The target was a transcriptional regulator, and the binder was a nanobody.

Target sequence: MPEISRFLGIIITMYYNDHPPPHFHVRYNQQKAIIDIETLSILEGKLSSRVLALVLEWANLHTAELMDNWEKARLNSPLEKIEPLE

Starting nanobody, numbered sequentially rather than by an antibody scheme: EVQLVESGGGVVQPGGSLRLSCAASGFIDRNGISYWYRQAAGIERELIAAILGNGGANYVDSVKGRFTISRDNSENTMYLQMNSLRAEDTGLYYCARSNYTGGSGSFDLDPSLSWGQGTLVTVSS

Here is the predicted structure of the unmutated complex.
């Protein structure tokens, strides 16, 4: 599971050949979630208020890069690291 | 900088409804995220709902299905419709908005959010 960003203990990953809708995975300690790239809604899982806010702020700045990585993952191309929050 | 003013708080019975408003003025990044937070006595302020510039909404489990966040970009106003209110919903409700203008080119989300002064919601039987 490729890591595409990491900041403040939060790990962002994306799977190759995953099913729509376009999404990314978030992990922080025991917290896990799957987030839709276009809406930034939680598709599955739970995040605490602080972690959710950080992830939303980060993802909102990088939506285009997240979509580009989703397309690369569909095509089995190497994913690009995305700048961390900060 | 953006300035935020909440309104619509009040006293309501369990099962009741309230609609909170958050009017924004000043510099407004249309792509910024708008938030509702609440703070009950003895508890840290917690995020309960967020809405993106494109209208995407997020909720914590404790309010999902009961609260609806929305916004009217023509009026720079955000709303929180609160239905099926419970005693544990009592608290001071804050709106907040992303502030990406940190002086060092980075931002600290807690200090970098612009906050309103809060509106009190009391749910009591």
């Amino acid at each position: 599971m490729p890591e595409i960003s990491r900041f403040l203990g939060i790990i962002i990953t994306m799977y190759y050949n995953d099913h729509p809708p376009p999404h990314f995975h978030v992990r922080y300690n025991q917290q896990k979630a799957i987030i839709d790239i276009e809406t930034l809604s939680i598709l599955e899982g739970k995040l605490s208020s602080r972690v959710l806010a950080l992830v939303l702020e980060w993802a909102n700045l990088h939506t285009a890069e997240l979509m580009d990585n989703w397309e690369k993952a569909r095509l089995n191309s190497p994913l690009e690291k995305i700048e961390p929050l900060e | 900088e953006v300035q935020l003013v909440e309104s619509g708080g009040g006293v309501v019975q369990p099962g009741g409804s309230l609609r909170l408003s958050c009017a924004a003025s000043g510099f407004i990044d249309r792509n910024g995220i708008s938030y509702w937070y609440r703070q009950a006595a003895g508890i840290e302020r917690e995020l309960i709902a967020a809405i993106l510039g494109n209208g995407g909404a997020n909720y914590v489990d404790s309010v999902k299905g009961r609260f609806t966040i929305s916004r009217d970009n023509s009026e720079n106003t955000m709303y929180l419709q609160m239905n099926s209110l419970r005693a544990e919903d009592t608290g001071l409700y804050y709106c907040a908005r992303s502030n990406y203008t940190g002086g060092s080119g980075s931002f600290d989300l807690d200090p970098s959010l612009s906050w309103g002064q809060g509106t009190l919601v009391t749910v009591s039987s």

All structures and binding outcomes here were predicted by computer, not measured.

## Variant 1

N58L+L109W+D110E changed two binder loops. In CDR2, N58 had hydrogen-bonded to the backbone of target L40 and I42 and rested against S41. In CDR3, L109 had grazed target A53 and L54, while D110 formed a salt bridge with target R50.

Predicted affinity fell, so the starting design remained the parent. The variant could not be placed reliably. Leucine cannot make asparagine's side-chain hydrogen bonds, but any of the three mutations could have been responsible.

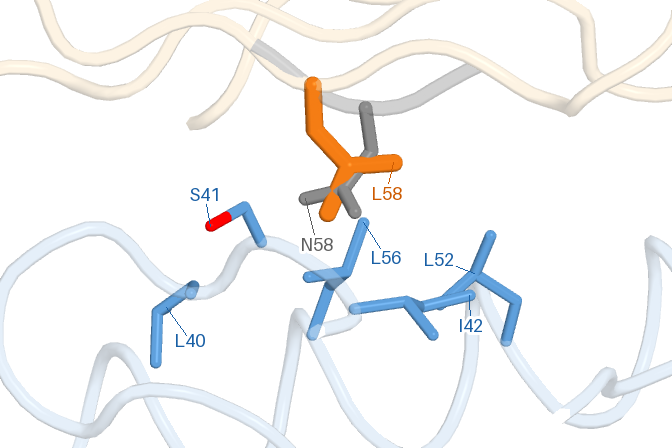
N58L near target L40, S41 and I42, with the old side chain gray, the new one orange and target residues blue. The close-ups each come from a single predicted structure, whose polar contacts are dashed; the discussion ignores those that don't recur across predictions.

## Variant 2

I33E altered a CDR1 residue that had packed against L56, E57 and N60 on a target helix. Predicted affinity fell, and the parent was kept. No dependable pose emerged, though glutamate plausibly gave up hydrophobic packing while bringing a negative charge next to target E57.

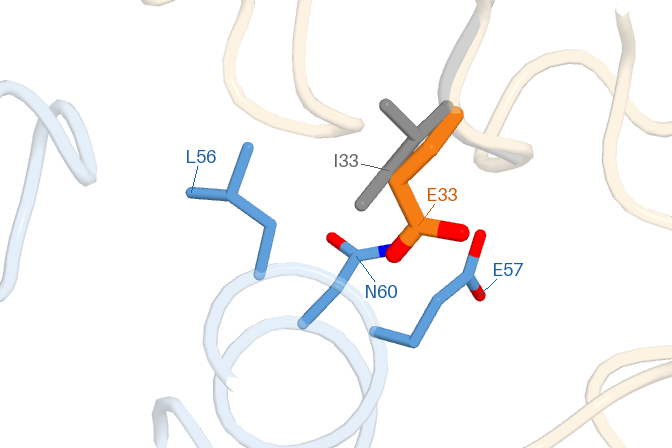
I33E laid onto the parent's pose, beside target L56, E57 and N60.

## Variant 3

D108Y+P111E replaced two CDR3 residues, neither in steady contact with the target. Predicted affinity rose, and this variant became the parent. The new residues made no lasting contact either, so the contacts did not explain the gain. A change in the loop's preferred shape was one possibility.

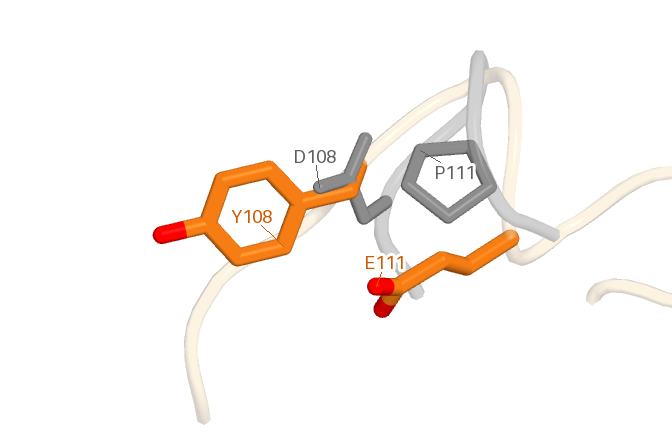
D108Y+P111E, with no target residue close enough to draw.

## Variant 4

F107L exchanged the CDR3 ring that had lain against target L54, E57 and L85 for a branched side chain. The mutation was dropped after predicted affinity fell. The leucine only brushed target E86, suggesting that hydrophobicity alone could not replace the ring's size and flat surface.

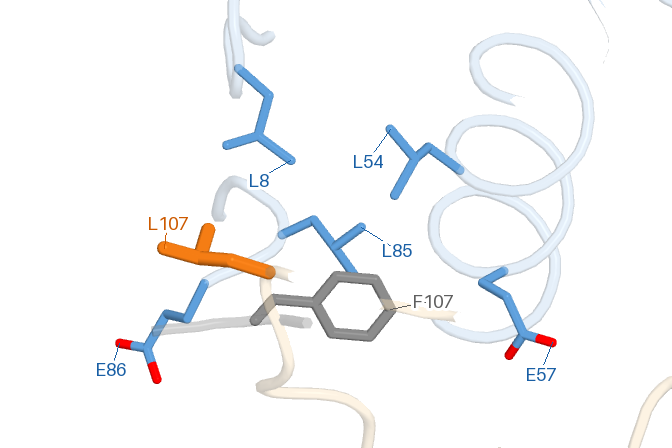
F107L with target L54, E57, L85 and E86.

## Variant 5

N31Y+F107G added a ring in CDR1 and removed one in CDR3. Binder N31 had bonded through its backbone to target N60, and F107 had contacted target L54, E57 and L85.

Predicted affinity fell, leaving the parent in place. Y31 kept the backbone hydrogen bond, whereas G107 had no stable contact. Loss of the F107 ring was the likelier cause given variant 4, although N31Y was not tested alone.

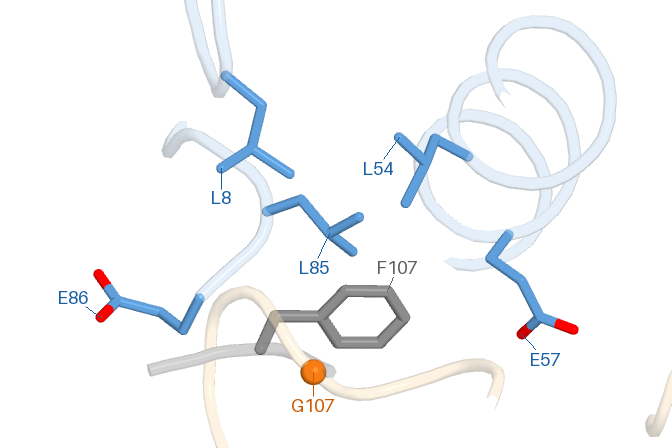
F107G with target L54, E57 and L85.

## Variant 6

G105Y put a tyrosine where a CDR3 glycine had just reached target E86. Predicted affinity held about level, and the parent was retained.

Y105 hydrogen-bonded to target E57, packed against E57, L85 and E86, and formed a backbone-to-backbone bond with E86. However, binder F107 lost its packing on target E57 and L85, as did binder D61 on target K46. The two rings may have competed for one surface, cancelling the gain.

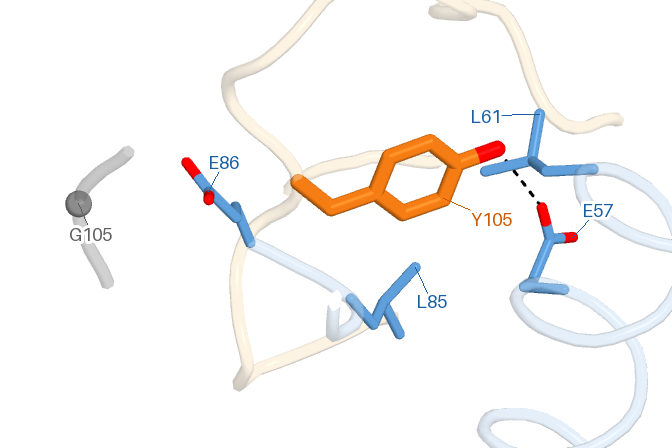
G105Y near target E57, L85 and E86, with the parent laid onto the new pose.

## Variant 7

G56N replaced a CDR2 glycine that had lightly touched target T39. There was little change in predicted affinity, and the parent stood. N56 packed against T39, but hydrogen bonds from binder N54 to target E38 and from binder A57 to target S41 disappeared. The loop seemed to have traded one attachment for another.

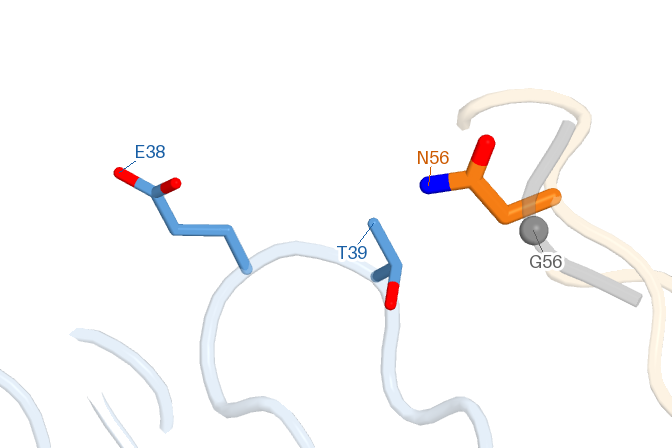
G56N beside target E38 and T39.

## Variant 8

G56N+G105Y+L109I combined the previous two mutations with a change to binder L109, which in the parent packed against target A53 and L54. The glycines had only skimmed target T39 and E86. Predicted affinity rose, and all three mutations were carried forward.

N56 packed against target T39 and bonded to the backbone of E38. Y105 again hydrogen-bonded to target E57 and E86 and lay against L85, while I109 reached target R50 as well as A53 and L54. Binder F107 found new partners in target Y28 and R50, and binder Y108 also settled against R50. The binder's N54 and A57 hydrogen bonds were lost, as was I33's packing on target E57.

Since G56N and G105Y had each been neutral, either L109I or the combination made the difference. Perhaps CDR3 could now give the rings at 105 and 107 separate surfaces.

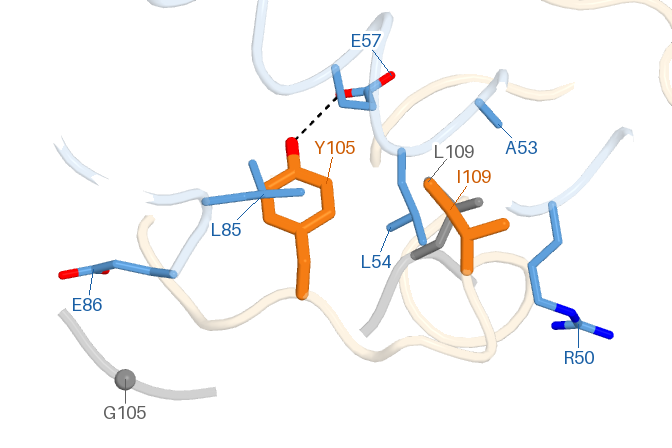
L109I+G105Y with target R50, A53, L54, E57, L85 and E86.

## Variant 9

Y35L changed the CDR1 tyrosine that had both packed against target E57 and hydrogen-bonded to it. Predicted affinity fell sharply, and the variant was discarded. Its binding pose was uncertain. Leucine lacks both the ring and the hydroxyl, so either loss could have mattered.

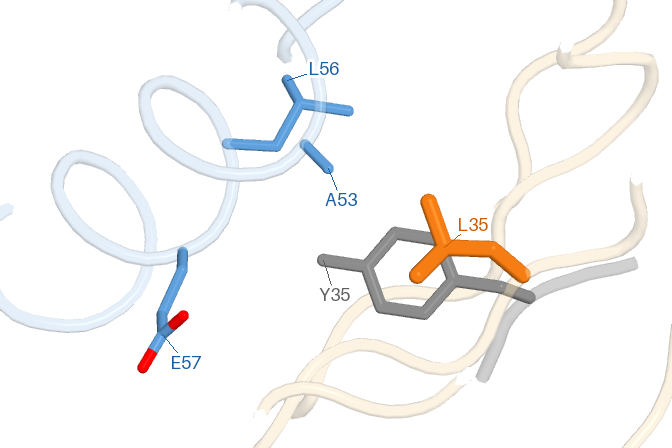
Y35L near target A53, L56 and E57.

## Variant 10

S98F+I109T altered two CDR3 positions. S98 had made marginal contact with target E57, and I109 had sat against target R50, A53 and L54. Predicted affinity fell, and neither mutation was kept.

F98 packed against target E57, but T109 made no steady contact. Binder Y35 lost its packing on E57, and F107 left target Y28 and R50. A small polar threonine probably suited the hydrophobic helix face poorly, although crowding by F98 could also have contributed.

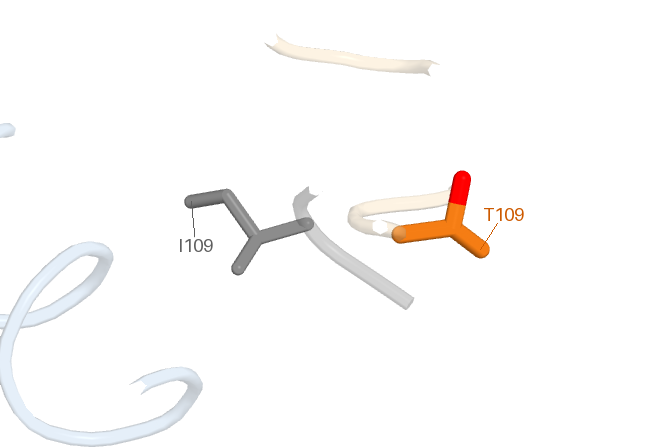
I109T with the parent laid onto the new pose and no target residue close enough to draw.

## Variant 11

G32L+F107D+I109V spanned CDR1 and CDR3. G32 had grazed target N60, F107 had packed against target Y28, R50 and L54, and I109 against R50, A53 and L54. A steep fall in predicted affinity left the parent unchanged.

L32 found no stable partner, D107 only skimmed target L8, R50 and E86, and V109 kept A53 and L54 but lost R50. Binder Y105 also lost its hydrogen bond to target E57. Putting a charge in place of the ring was a likely cost, even with a target arginine nearby, but its share could not be separated.

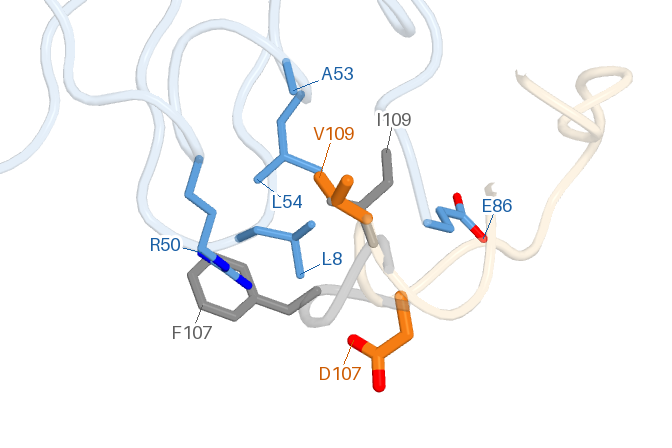
F107D+I109V near target L8, R50, A53, L54 and E86, with the parent laid onto the new pose.

## Variant 12

N56G+F107L+I109L restored two starting residues and put leucine at 107. Binder N56 had engaged target E38 and T39, while F107 and I109 together covered target Y28, R50, A53 and L54. Predicted affinity fell, so the parent stayed.

G56 barely reached target T39, and L109 retained only A53 and L54. L107 packed against target Y28 and bonded through its backbone to R50, but no longer covered L54. Small losses at several sites may have added up.

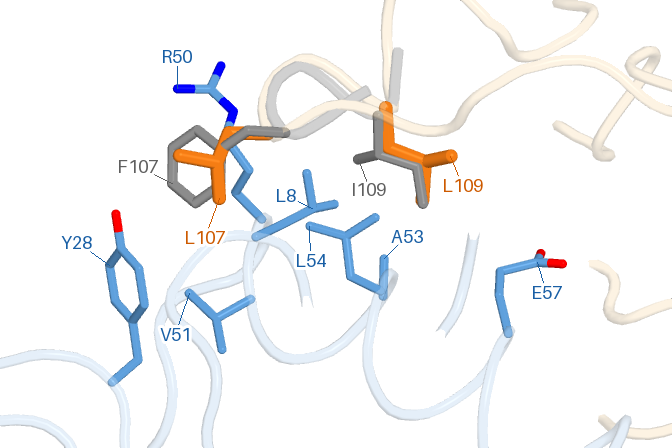
F107L+I109L with target Y28, R50, A53 and L54.

## Variant 13

I33N+S104G changed the CDR1 isoleucine lying against target L56 and N60, along with a CDR3 serine that had brushed target E86. Predicted affinity fell far below that of the parent, which was retained. No reliable pose was obtained. Together with I33E, this suggested that position 33 needed a nonpolar side chain, though extra flexibility from G104 could not be excluded.

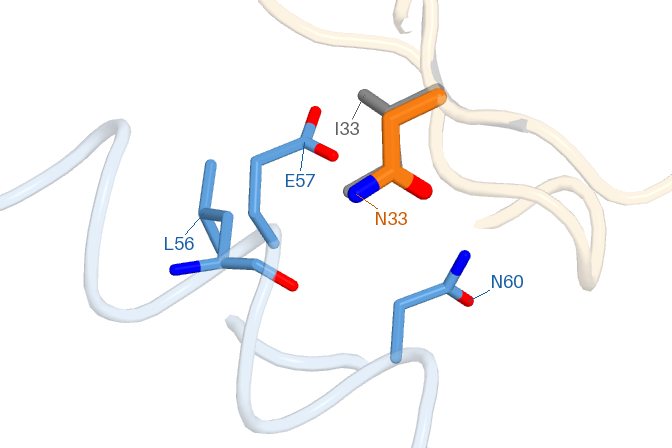
I33N laid onto the parent's pose, near target L56, E57 and N60.

## Variant 14

Y35F+F107P+Y108R replaced three binder aromatics. Y35 had bonded to and packed against target E57, F107 had contacted target Y28, R50 and L54, and Y108 had rested on R50.

Predicted affinity fell heavily, and the variant was set aside. With no trustworthy pose, the cause remained open. F35 lacked the bonding hydroxyl, P107 removed an aromatic surface and constrained the loop, and R108 may have repelled target R50.

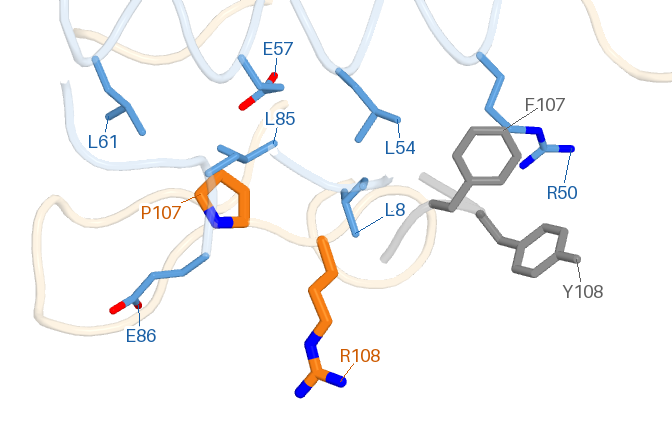
F107P+Y108R laid onto the parent's pose, with target R50, L54, E57 and L85.

## Variant 15

L113F enlarged a CDR3 residue that had been in slight contact with target E57. Predicted affinity rose, making this variant the new parent.

F113 itself only grazed target A53 and E57, but the contacts around it shifted. Binder I33 and I109 gained packing on target E57, while Y35 and Y105 lost theirs, and Y105 gave up its hydrogen bond to that residue. The benefit therefore looked indirect, perhaps because the ring helped position neighboring side chains.

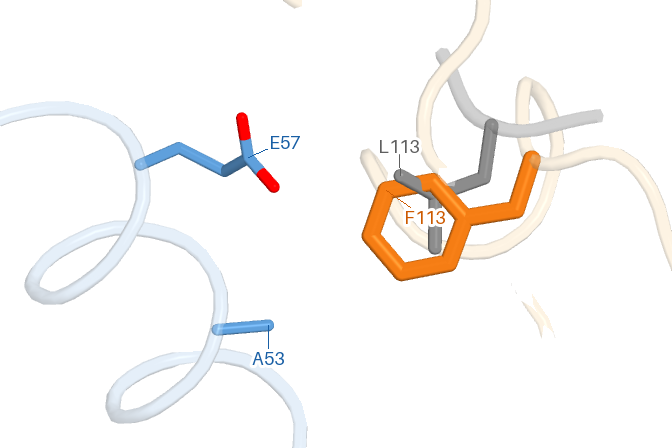
L113F beside target A53 and E57.

## Variant 16

Y105G reverted the CDR3 tyrosine that had packed against target L85 and E86 and paired with the backbone of E86. Predicted affinity fell sharply, and the tyrosine was kept.

G105 scarcely touched target E86. Binder F107 lost target Y28 and R50, and framework E44 lost its salt bridge to R50. Gains elsewhere, including a salt bridge from binder D61 to target K46, did not compensate. Although neutral when first added, Y105 now appeared to support the wider arrangement of CDR3.

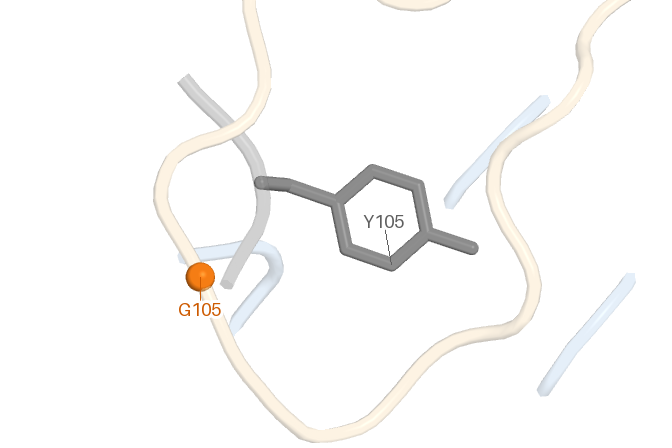
Y105G with the parent laid onto the new pose and no target residue within drawing range.

## Variant 17

S104N+Y108W changed two CDR3 residues: S104 had skimmed target E86, and Y108 had lain against target R50. Predicted affinity was essentially unchanged, so the parent remained. N104 had no consistent contact, while W108 preserved the packing on R50. Either aromatic face seemed able to lie against the arginine.

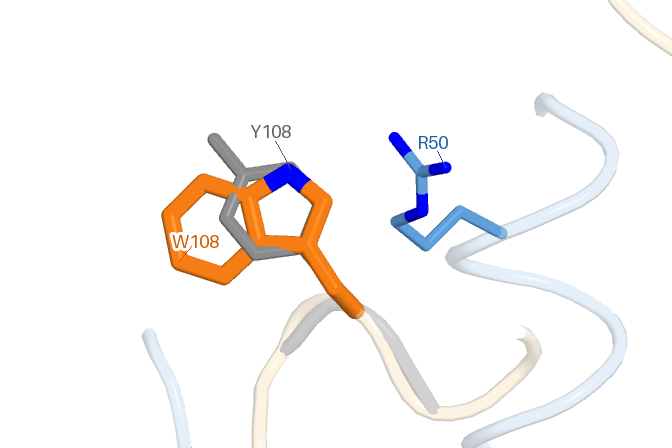
Y108W beside target R50.

## Variant 18

Y35F removed only the hydroxyl from the CDR1 tyrosine, which had packed against target A53 and hydrogen-bonded to target E57. Predicted affinity fell steeply, and the mutation was rejected. The variant could not be positioned with confidence. Because the ring remained and nothing else was mutated, the hydroxyl's bond to E57 was the likely requirement, consistent with variants 9 and 14.

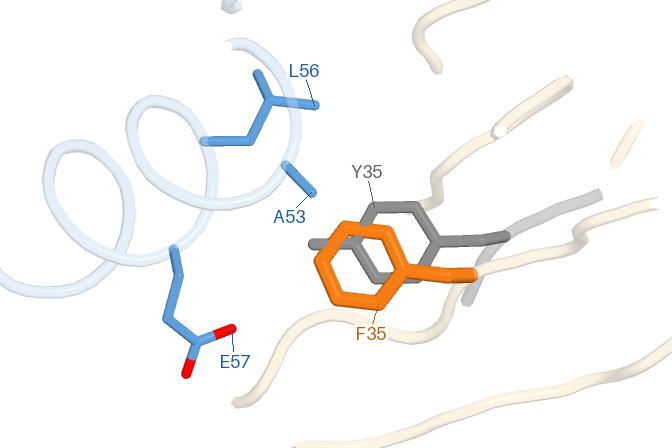
Y35F near target A53, L56 and E57.

## Final design

Variant 15 was the best overall, carrying G56N+G105Y+D108Y+L109I+P111E+L113F. Its interface was modelled with confidence, and its predicted affinity was far above that of the starting nanobody.

Final sequence: EVQLVESGGGVVQPGGSLRLSCAASGFIDRNGISYWYRQAAGIERELIAAILGNGNANYVDSVKGRFTISRDNSENTMYLQMNSLRAEDTGLYYCARSNYTGGSYSFYIDESFSWGQGTLVTVSS

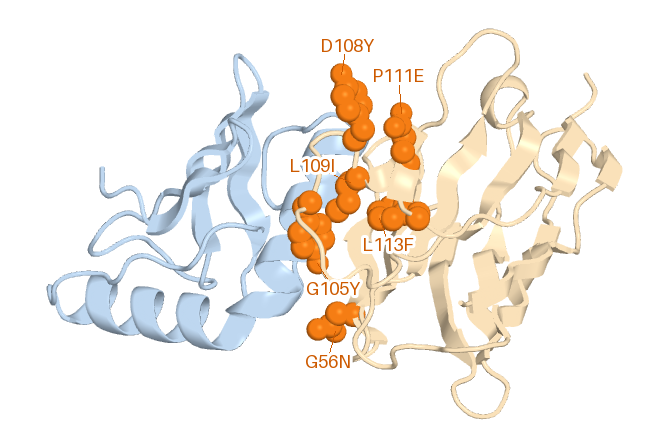
The final complex, with the target pale blue, the binder pale orange and side chains that differ from the start as orange spheres.

## What the predictions favored

The predictions favored a binder that covered the target helix from S49 to N60 with nonpolar side chains while satisfying its charged residues. The clearest preference was for tyrosine at binder position 35, donating a hydrogen bond to target E57, with binder S98 providing another. Isoleucines at 33 and 109 packed along the helix, as did framework L47, which was never varied.

In CDR3, the favored arrangement had Y105 against target L85 and E86, and F107 against target Y28, R50, V51 and L54. Tyrosine or tryptophan at 108 lay on target R50, which also formed salt bridges with binder E44 and D110. Phenylalanine was preferred to leucine at 113 despite little direct contact. In CDR2, N56 and N58 bonded to the target backbone at E38 and L40, although neither was shown to help on its own.

The predictions argued against removing the hydroxyl at 35, putting an acid at 33, giving up the aromatic ring at 107, or returning 105 to glycine once the surrounding mutations were present. Asparagine at 33 and threonine at 109 also looked unfavorable, but were seen only alongside other mutations.